# Fitting a helical minibinder to a hydrogenase chaperone

The starting design is an 84-residue minibinder that lays its first and third helices against a HypC/HybG/HupF family hydrogenase formation chaperone from Pseudonocardiaceae.

Target sequence: MCVTCSDEAVPVTVLALGDDGLARVDNGRGVEEVSVALVDAAVGDVVLVHAKEAIARLGPAGAPAPSPVDR

Starting design: MSKKEIEKLIDEIFALLKEVFQQIMAALLNGDVKRAKKIMADNRKEIERKLRILEEQEGLSERNENLKRRAKRIYKLLKDLANQ

The two are predicted to dock like this:
């Protein structure tokens, strides 16, 4: 099983850390609560979520990507 | 068990689940499915023992019932990951 493939792993941005390994995240349509008990997530991180459980941390949102140098 | 002992058990369960999850994921990222299965097999009895103790507790607070439910869901995730 590939947990990061088409099995509905969705990137979301951590807005706030709550108690008990829960976090409020931005899923692109609003705010929802997910569990971050398995990953070391911080406010501002993007995490991959499957069935309301964060399964990977992708790092801070907006990390620079290489720009194509082109004109 | 006292409320404090139940909370400590819950903390231990989540720490163990997190550690096993991270080990299984590291193995799967290396393509080592046999190691992922071994990690699960090596830890299954300890996880199930702690979950059984927690399941036997009566009168859990709503917070602790939610944590118990979530620990069980995480354990199912670990079993699914280790099985493919």
């Amino acid at each position: 099983m590939c947990v990061t493939c088409s099995d509905e792993a969705v990137p979301v941005t951590v807005l706030a850390l709550g108690d008990d390994g829960l976090a409020r995240v931005d899923n692109g349509r609003g705010v929802e609560e997910v569990s971050v008990a398995l990953v070391d997530a911080a406010v501002g991180d993007v995490v991959l979520v499957h069935a309301k459980e964060a399964i990977a941390r992708l790092g801070p949102a907006g990390a620079p990507a290489p720009s194509p140098v082109d004109r | 068990m006292s409320k404090k002992e139940i909370e400590k058990l819950i903390d231990e369960i989540f720490a163990l689940l997190k550690e096993v999850f991270q080990q299984i994921m590291a193995a799967l990222l290396n393509g080592d499915v046999k190691r992922a299965k071994k990690i699960m097999a090596d830890n299954r009895k300890e996880i199930e023992r702690k979950l059984r103790i927690l399941e036997e507790q009566e009168g859990l607070s709503e917070r602790n019932e939610n944590l118990k439910r979530r620990a069980k869901r995480i354990y199912k995730l670990l079993k699914d990951l280790a099985n493919q």

On binder helix 1, F14 and F21 cover a hydrophobic patch formed by the target's A37, L38 and I55, while K18 makes a salt bridge to target D40. On helix 3, R63, L67 and R70 gather around target D20, and I74 rests against target L38 and E53.

All structures here are computational predictions, and every outcome is a calculated assessment of the interface, not a measurement. Each design is built from and compared with the parent sequence, meaning the best one so far. Substitutions are always in the binder.

## The aspartates and the hydrophobic patch

What happens with R63->F and Q84->R? The design underperforms badly in silico and cannot be placed reliably on the target. R63 forms a salt bridge with target D20, whereas Q84 only grazes target M1. Phenylalanine cannot pair with that negative charge, a plausible cause, though the substitutions are not tested separately.

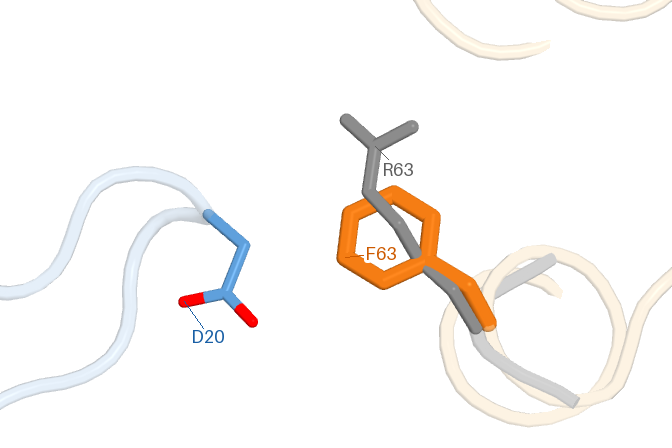
R63->F beside target D20, with the old side chain in gray, the new one in orange and target residues in blue. Dashes in these pictures mark polar contacts in a single prediction; the text counts only contacts that most of the models share.

How do K18->L and Q84->W fare? The modelled interface deteriorates sharply, leaving the binder's position uncertain. Lysine lays its hydrocarbon stem along target L38 and offers its charge to D40. Leucine could do only the first job, and the bulky terminal tryptophan may also matter.

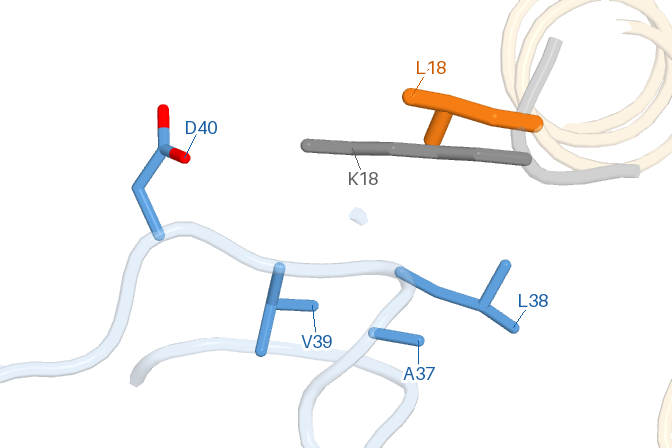
K18->L beside target A37, L38, V39 and D40.

What about R70->N with L81->A? This design also falls far short in silico, with no dependable placement. R70 hydrogen-bonds to the backbone of target D20 and leans on L22, while binder L81 meets target M1 and V3. The shorter replacements probably cannot reach those partners.

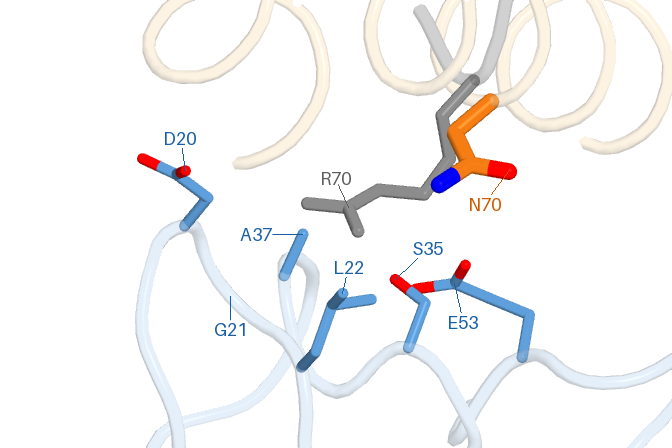
R70->N near target D20, G21, L22 and S35.

What do I74->L and L77->A do together? The modelled interface deteriorates greatly, and no clear arrangement emerges. I74 sits against target L38 and E53, which binder L77 brushes along with target I55. Reshaping one side chain while trimming its neighbour may loosen this fit.

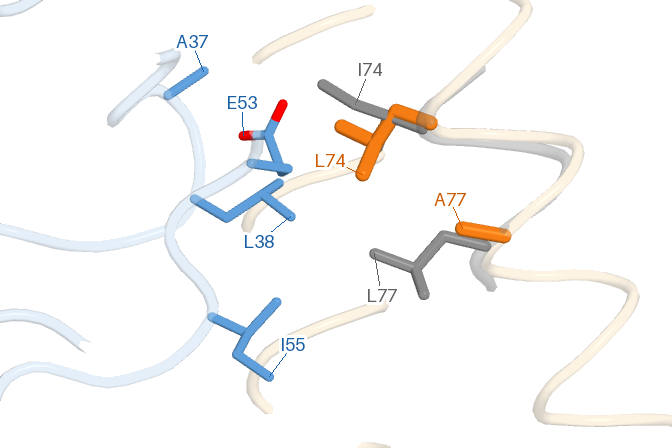
I74->L and L77->A, laid onto the parent's pose, near target L38, E53 and I55.

And if L77->A comes with L67->I? Again the design underperforms heavily in silico, without a trustworthy placement. L67 lies against target D20, and isoleucine branches closer to the backbone. The recurring alanine suggests that position 77 needs some bulk, but neither design isolates it.

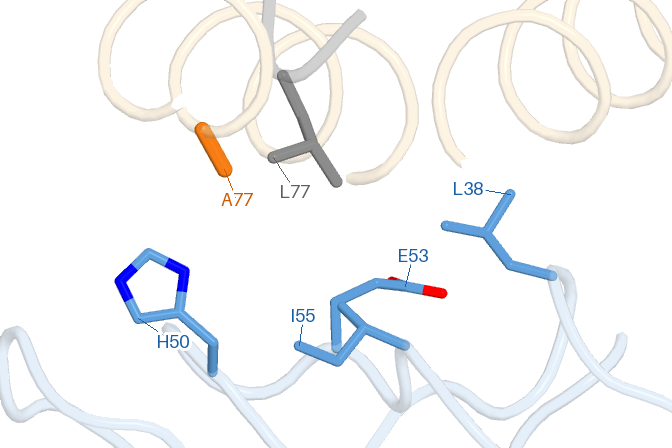
L77->A among target L38, H50, E53 and I55.

## Around the I55 strand

What follows from F14->Y and F21->N? The design outperforms the parent sequence in silico. Y14 keeps the contact with target A37. N21 still touches target L38, and where phenylalanine rested against I55, it hydrogen-bonds to that residue's backbone. An amide can satisfy a strand's exposed backbone groups, which may explain the gain, though Y14 could contribute.

Elsewhere, binder M25 now meets target I55, and L77 settles against target H50 and E53. Binder Q22 loses its hydrogen bond to the target's L38 backbone, and L81 leaves target M1. Both substitutions carry forward into the new parent sequence.

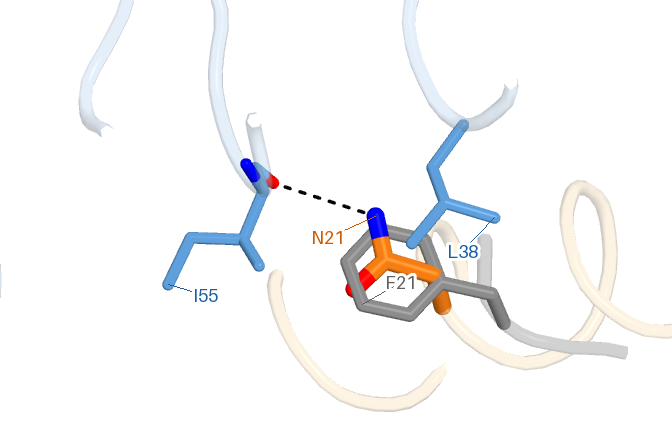
F21->N beside target L38 and I55.

Where do N21->L and L67->R lead? The modelled interface deteriorates substantially. L21 touches target L38 and I55, but its side chain cannot make the hydrogen bond. R67 only skims target D20 despite its complementary charge, and binder L81 loses its contact with target I55. Any of these losses could contribute.

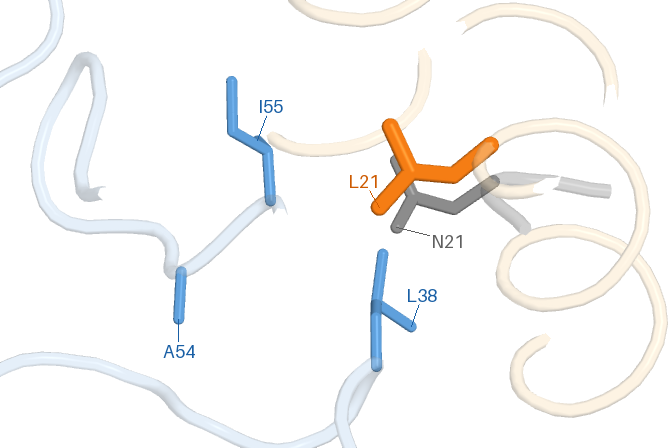
N21->L beside target L38, A54 and I55.

## Along the two contact helices

How does the binder respond to R70->P and L81->A? It underperforms by a wide margin in silico, and its position is unresolved. In the parent sequence, R70 bonds to the target's D20 backbone and lies across L22 and S35, while L81 covers target I55. Both replacements lack that reach, and proline probably disturbs the helix too.

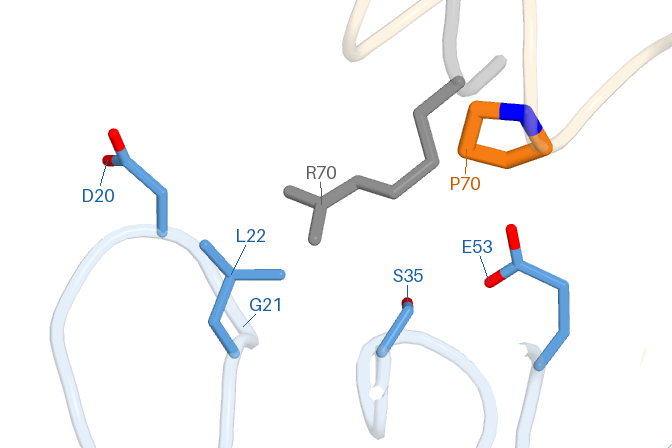
R70->P, laid onto the parent's pose, near target D20, L22 and S35.

What do K18->F and L67->F bring? The modelled interface deteriorates severely. F18 touches target L38, V39 and D40, F67 stays against target D20, and binder Q22 even regains its hydrogen bond. But the salt bridge to D40 is gone, suggesting that aromatic contact is a poor exchange for charge pairing.

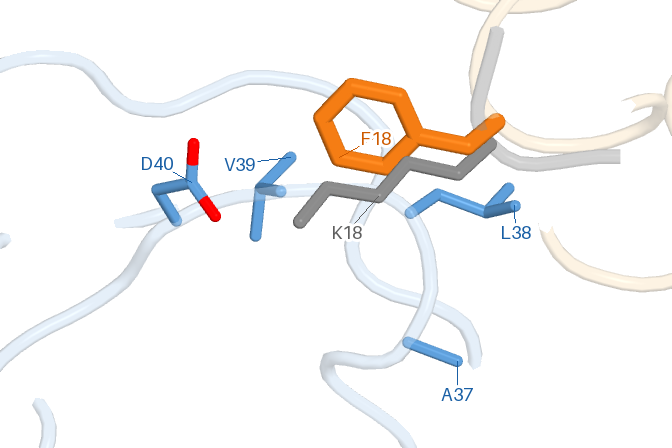
K18->F alongside target L38, V39 and D40.

Do L77->I and L81->M make a difference? The modelled interface is essentially unchanged, and the parent sequence is kept. Like the leucines before them, I77 meets target H50 and E53, and M81 meets target I55. Hydrophobic side chains of similar size appear tolerated here.

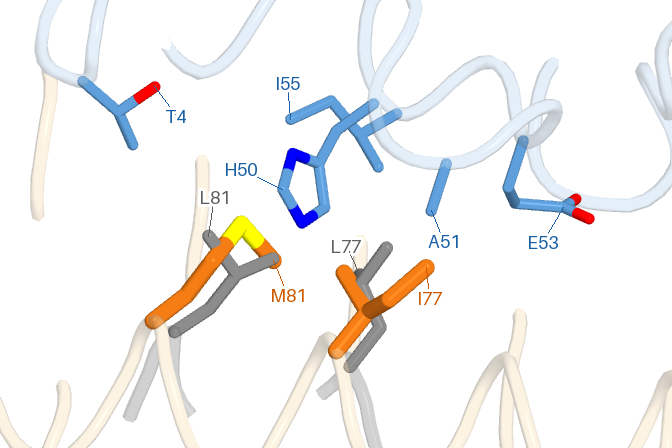
L77->I and L81->M near target H50, E53 and I55.

What about L77->V and L81->Y at the same positions? This design strongly underperforms in silico. Both residues keep their target partners, so the contacts do not explain the result. Valine may be too small, or tyrosine too bulky.

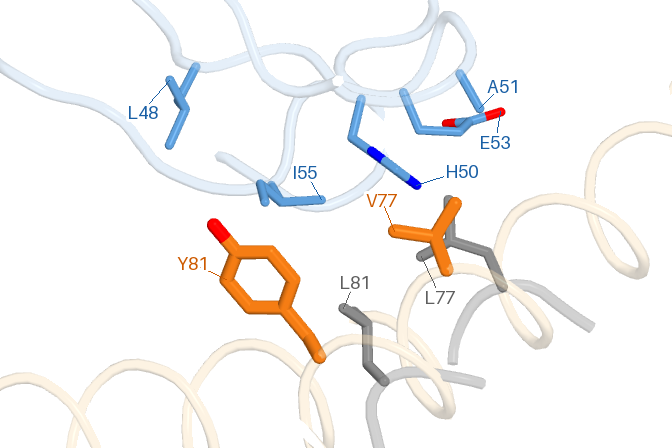
L77->V and L81->Y near target L48, H50, E53 and I55.

How do L17->Y and K18->Q work out? The modelled interface deteriorates steeply, with no reliable placement. L17 has only glancing contact with target L38, and tyrosine may crowd its surroundings. Neutral glutamine cannot reproduce the lysine's salt bridge to target D40.

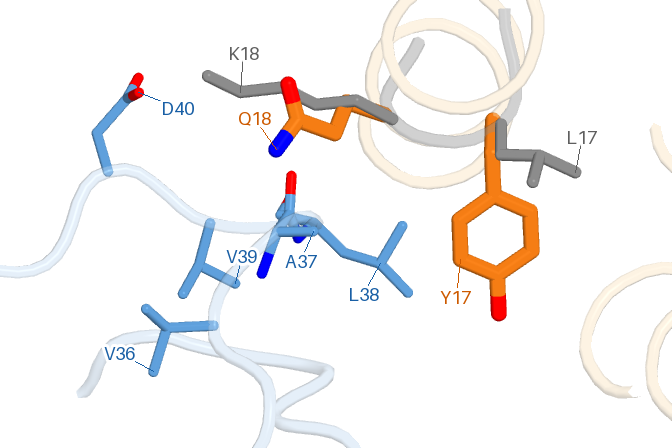
L17->Y and K18->Q, laid onto the parent's pose, near target L38, V39 and D40.

What comes of L17->M with R70->F? The design lands far below the parent sequence in silico, and its docking is uncertain. Phenylalanine has no side-chain donor to replace arginine's hydrogen bond to the target's D20 backbone. That is a likely cost, although an effect from M17 cannot be excluded.

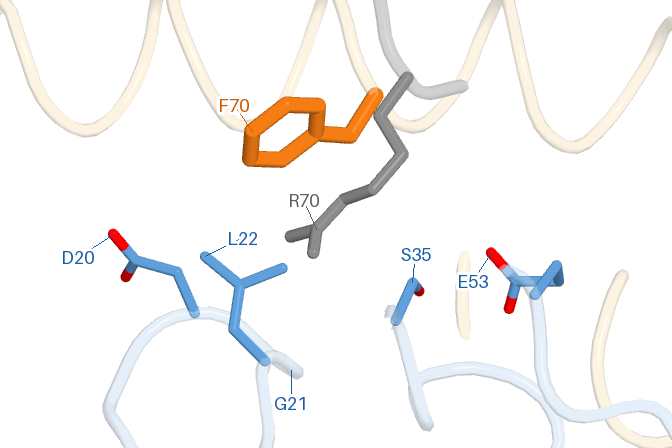
R70->F near target D20, L22 and S35.

And Y14->I with R63->Y? The modelled interface deteriorates considerably. I14 scarcely reaches target A37, which the aromatic ring covered. Y63 stays against target D20 but trades the salt bridge for a hydrogen bond, and binder L81 loses target I55. Both reduced bulk and lost charge may matter.

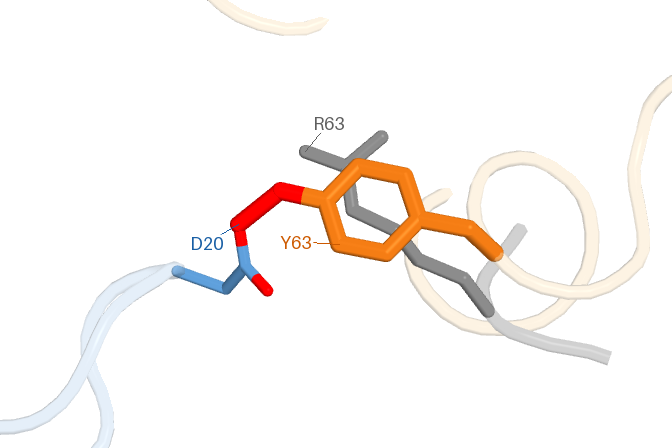
R63->Y beside target D20.

## H50, E53 and the neighbouring loops

What is the effect of K79->I and D80->M? The modelled interface improves, and this design becomes the parent sequence. Neither original residue has a consistent target contact. I79 still has none, but M80 now lies against target H50. Methionine's flexible, sulfur-containing chain suits a histidine ring and plausibly extends the interface, though I79 could help indirectly.

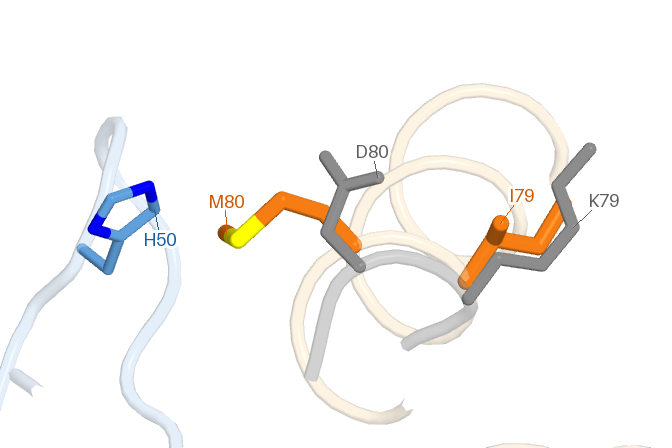
K79->I and D80->M, shown with target H50.

How do L67->M and R73->H compare? The design underperforms in silico. M67 preserves the contact with target D20. H73 touches target E53 and hydrogen-bonds to the backbone of A51, but gives up arginine's salt bridge to E53. The new bond may not repay that loss.

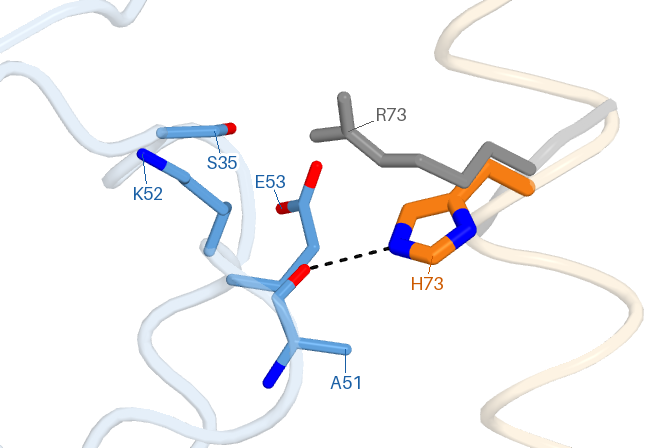
R73->H near target A51, K52 and E53.

What happens with K18->S and I74->N? The modelled interface deteriorates drastically, and the binder has no well-defined position. Serine lacks lysine's reach toward target L38 and V39 and its charge for D40. Asparagine puts a polar group where isoleucine met target L38 and E53. Either could be responsible.

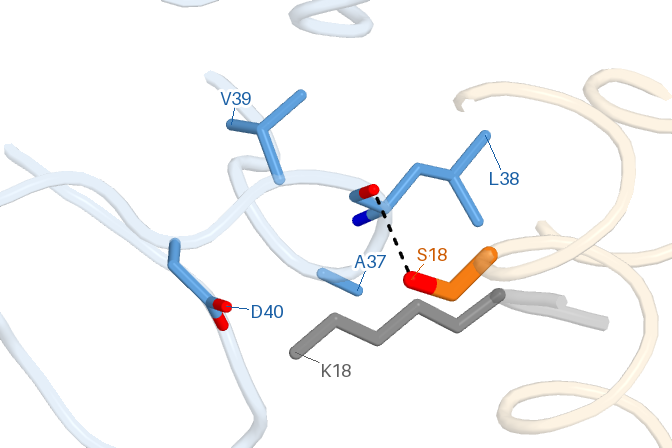
K18->S beside target L38, V39 and D40.

What do L67->F and L81->S yield? The design underperforms greatly in silico. F67 retains the contact with target D20, but S81 no longer reaches target I55, and binder M80 loses target H50. A small polar residue may release this end of the helix, although F67 also appears in another poor design.

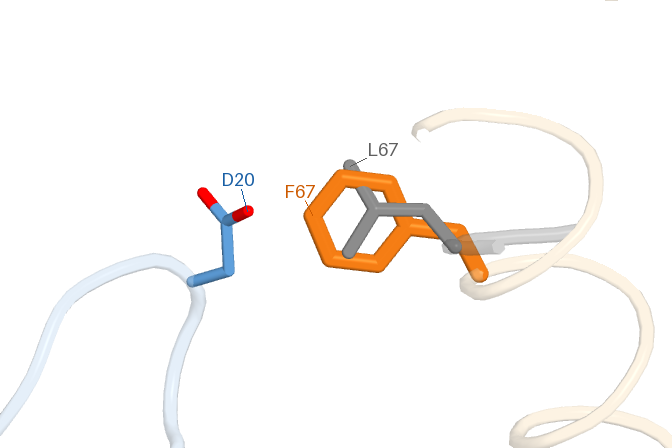
L67->F beside target D20.

## The interface as a whole

The best design carries F14->Y, F21->N, K79->I and D80->M. It far outperforms the starting design in silico, and its interface is predicted with confidence.

Final design: MSKKEIEKLIDEIYALLKEVNQQIMAALLNGDVKRAKKIMADNRKEIERKLRILEEQEGLSERNENLKRRAKRIYKLLIMLANQ

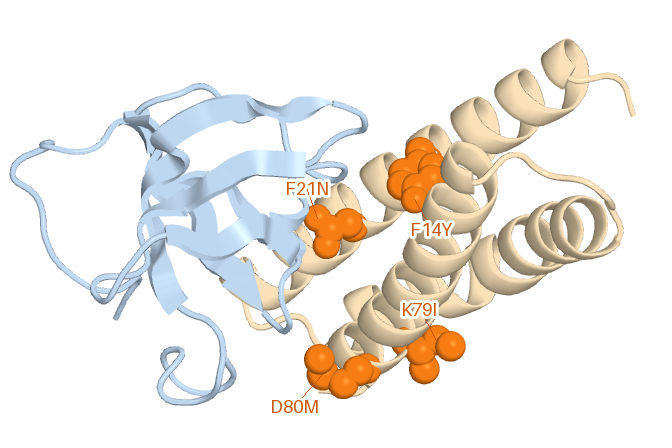
The final complex, with the target in pale blue, the binder in pale orange and side chains that differ from the start as orange spheres.

Because substitutions come in pairs, the preferences of single positions are inferences. The predictions favor positive charges opposite the target's acids: binder K18 with D40, R63 with D20 and R73 with E53. They also favor side chains that hydrogen-bond to the target's backbone, with N21 reaching I55 and R70 reaching D20 while also bonding to S35.

Around these polar anchors, the models prefer well-sized, largely nonpolar side chains: an aromatic at binder position 14 over target A37, L67 beside D20, I74 against L38, M25 against I55 and M80 against H50. Leucine or isoleucine suits binder position 77, and leucine or methionine suits 81. The predictions argue against removing the salt bridges or the bonds to the target's backbone, putting proline in helix 3, shrinking 77 or 81, or enlarging 81 to tyrosine.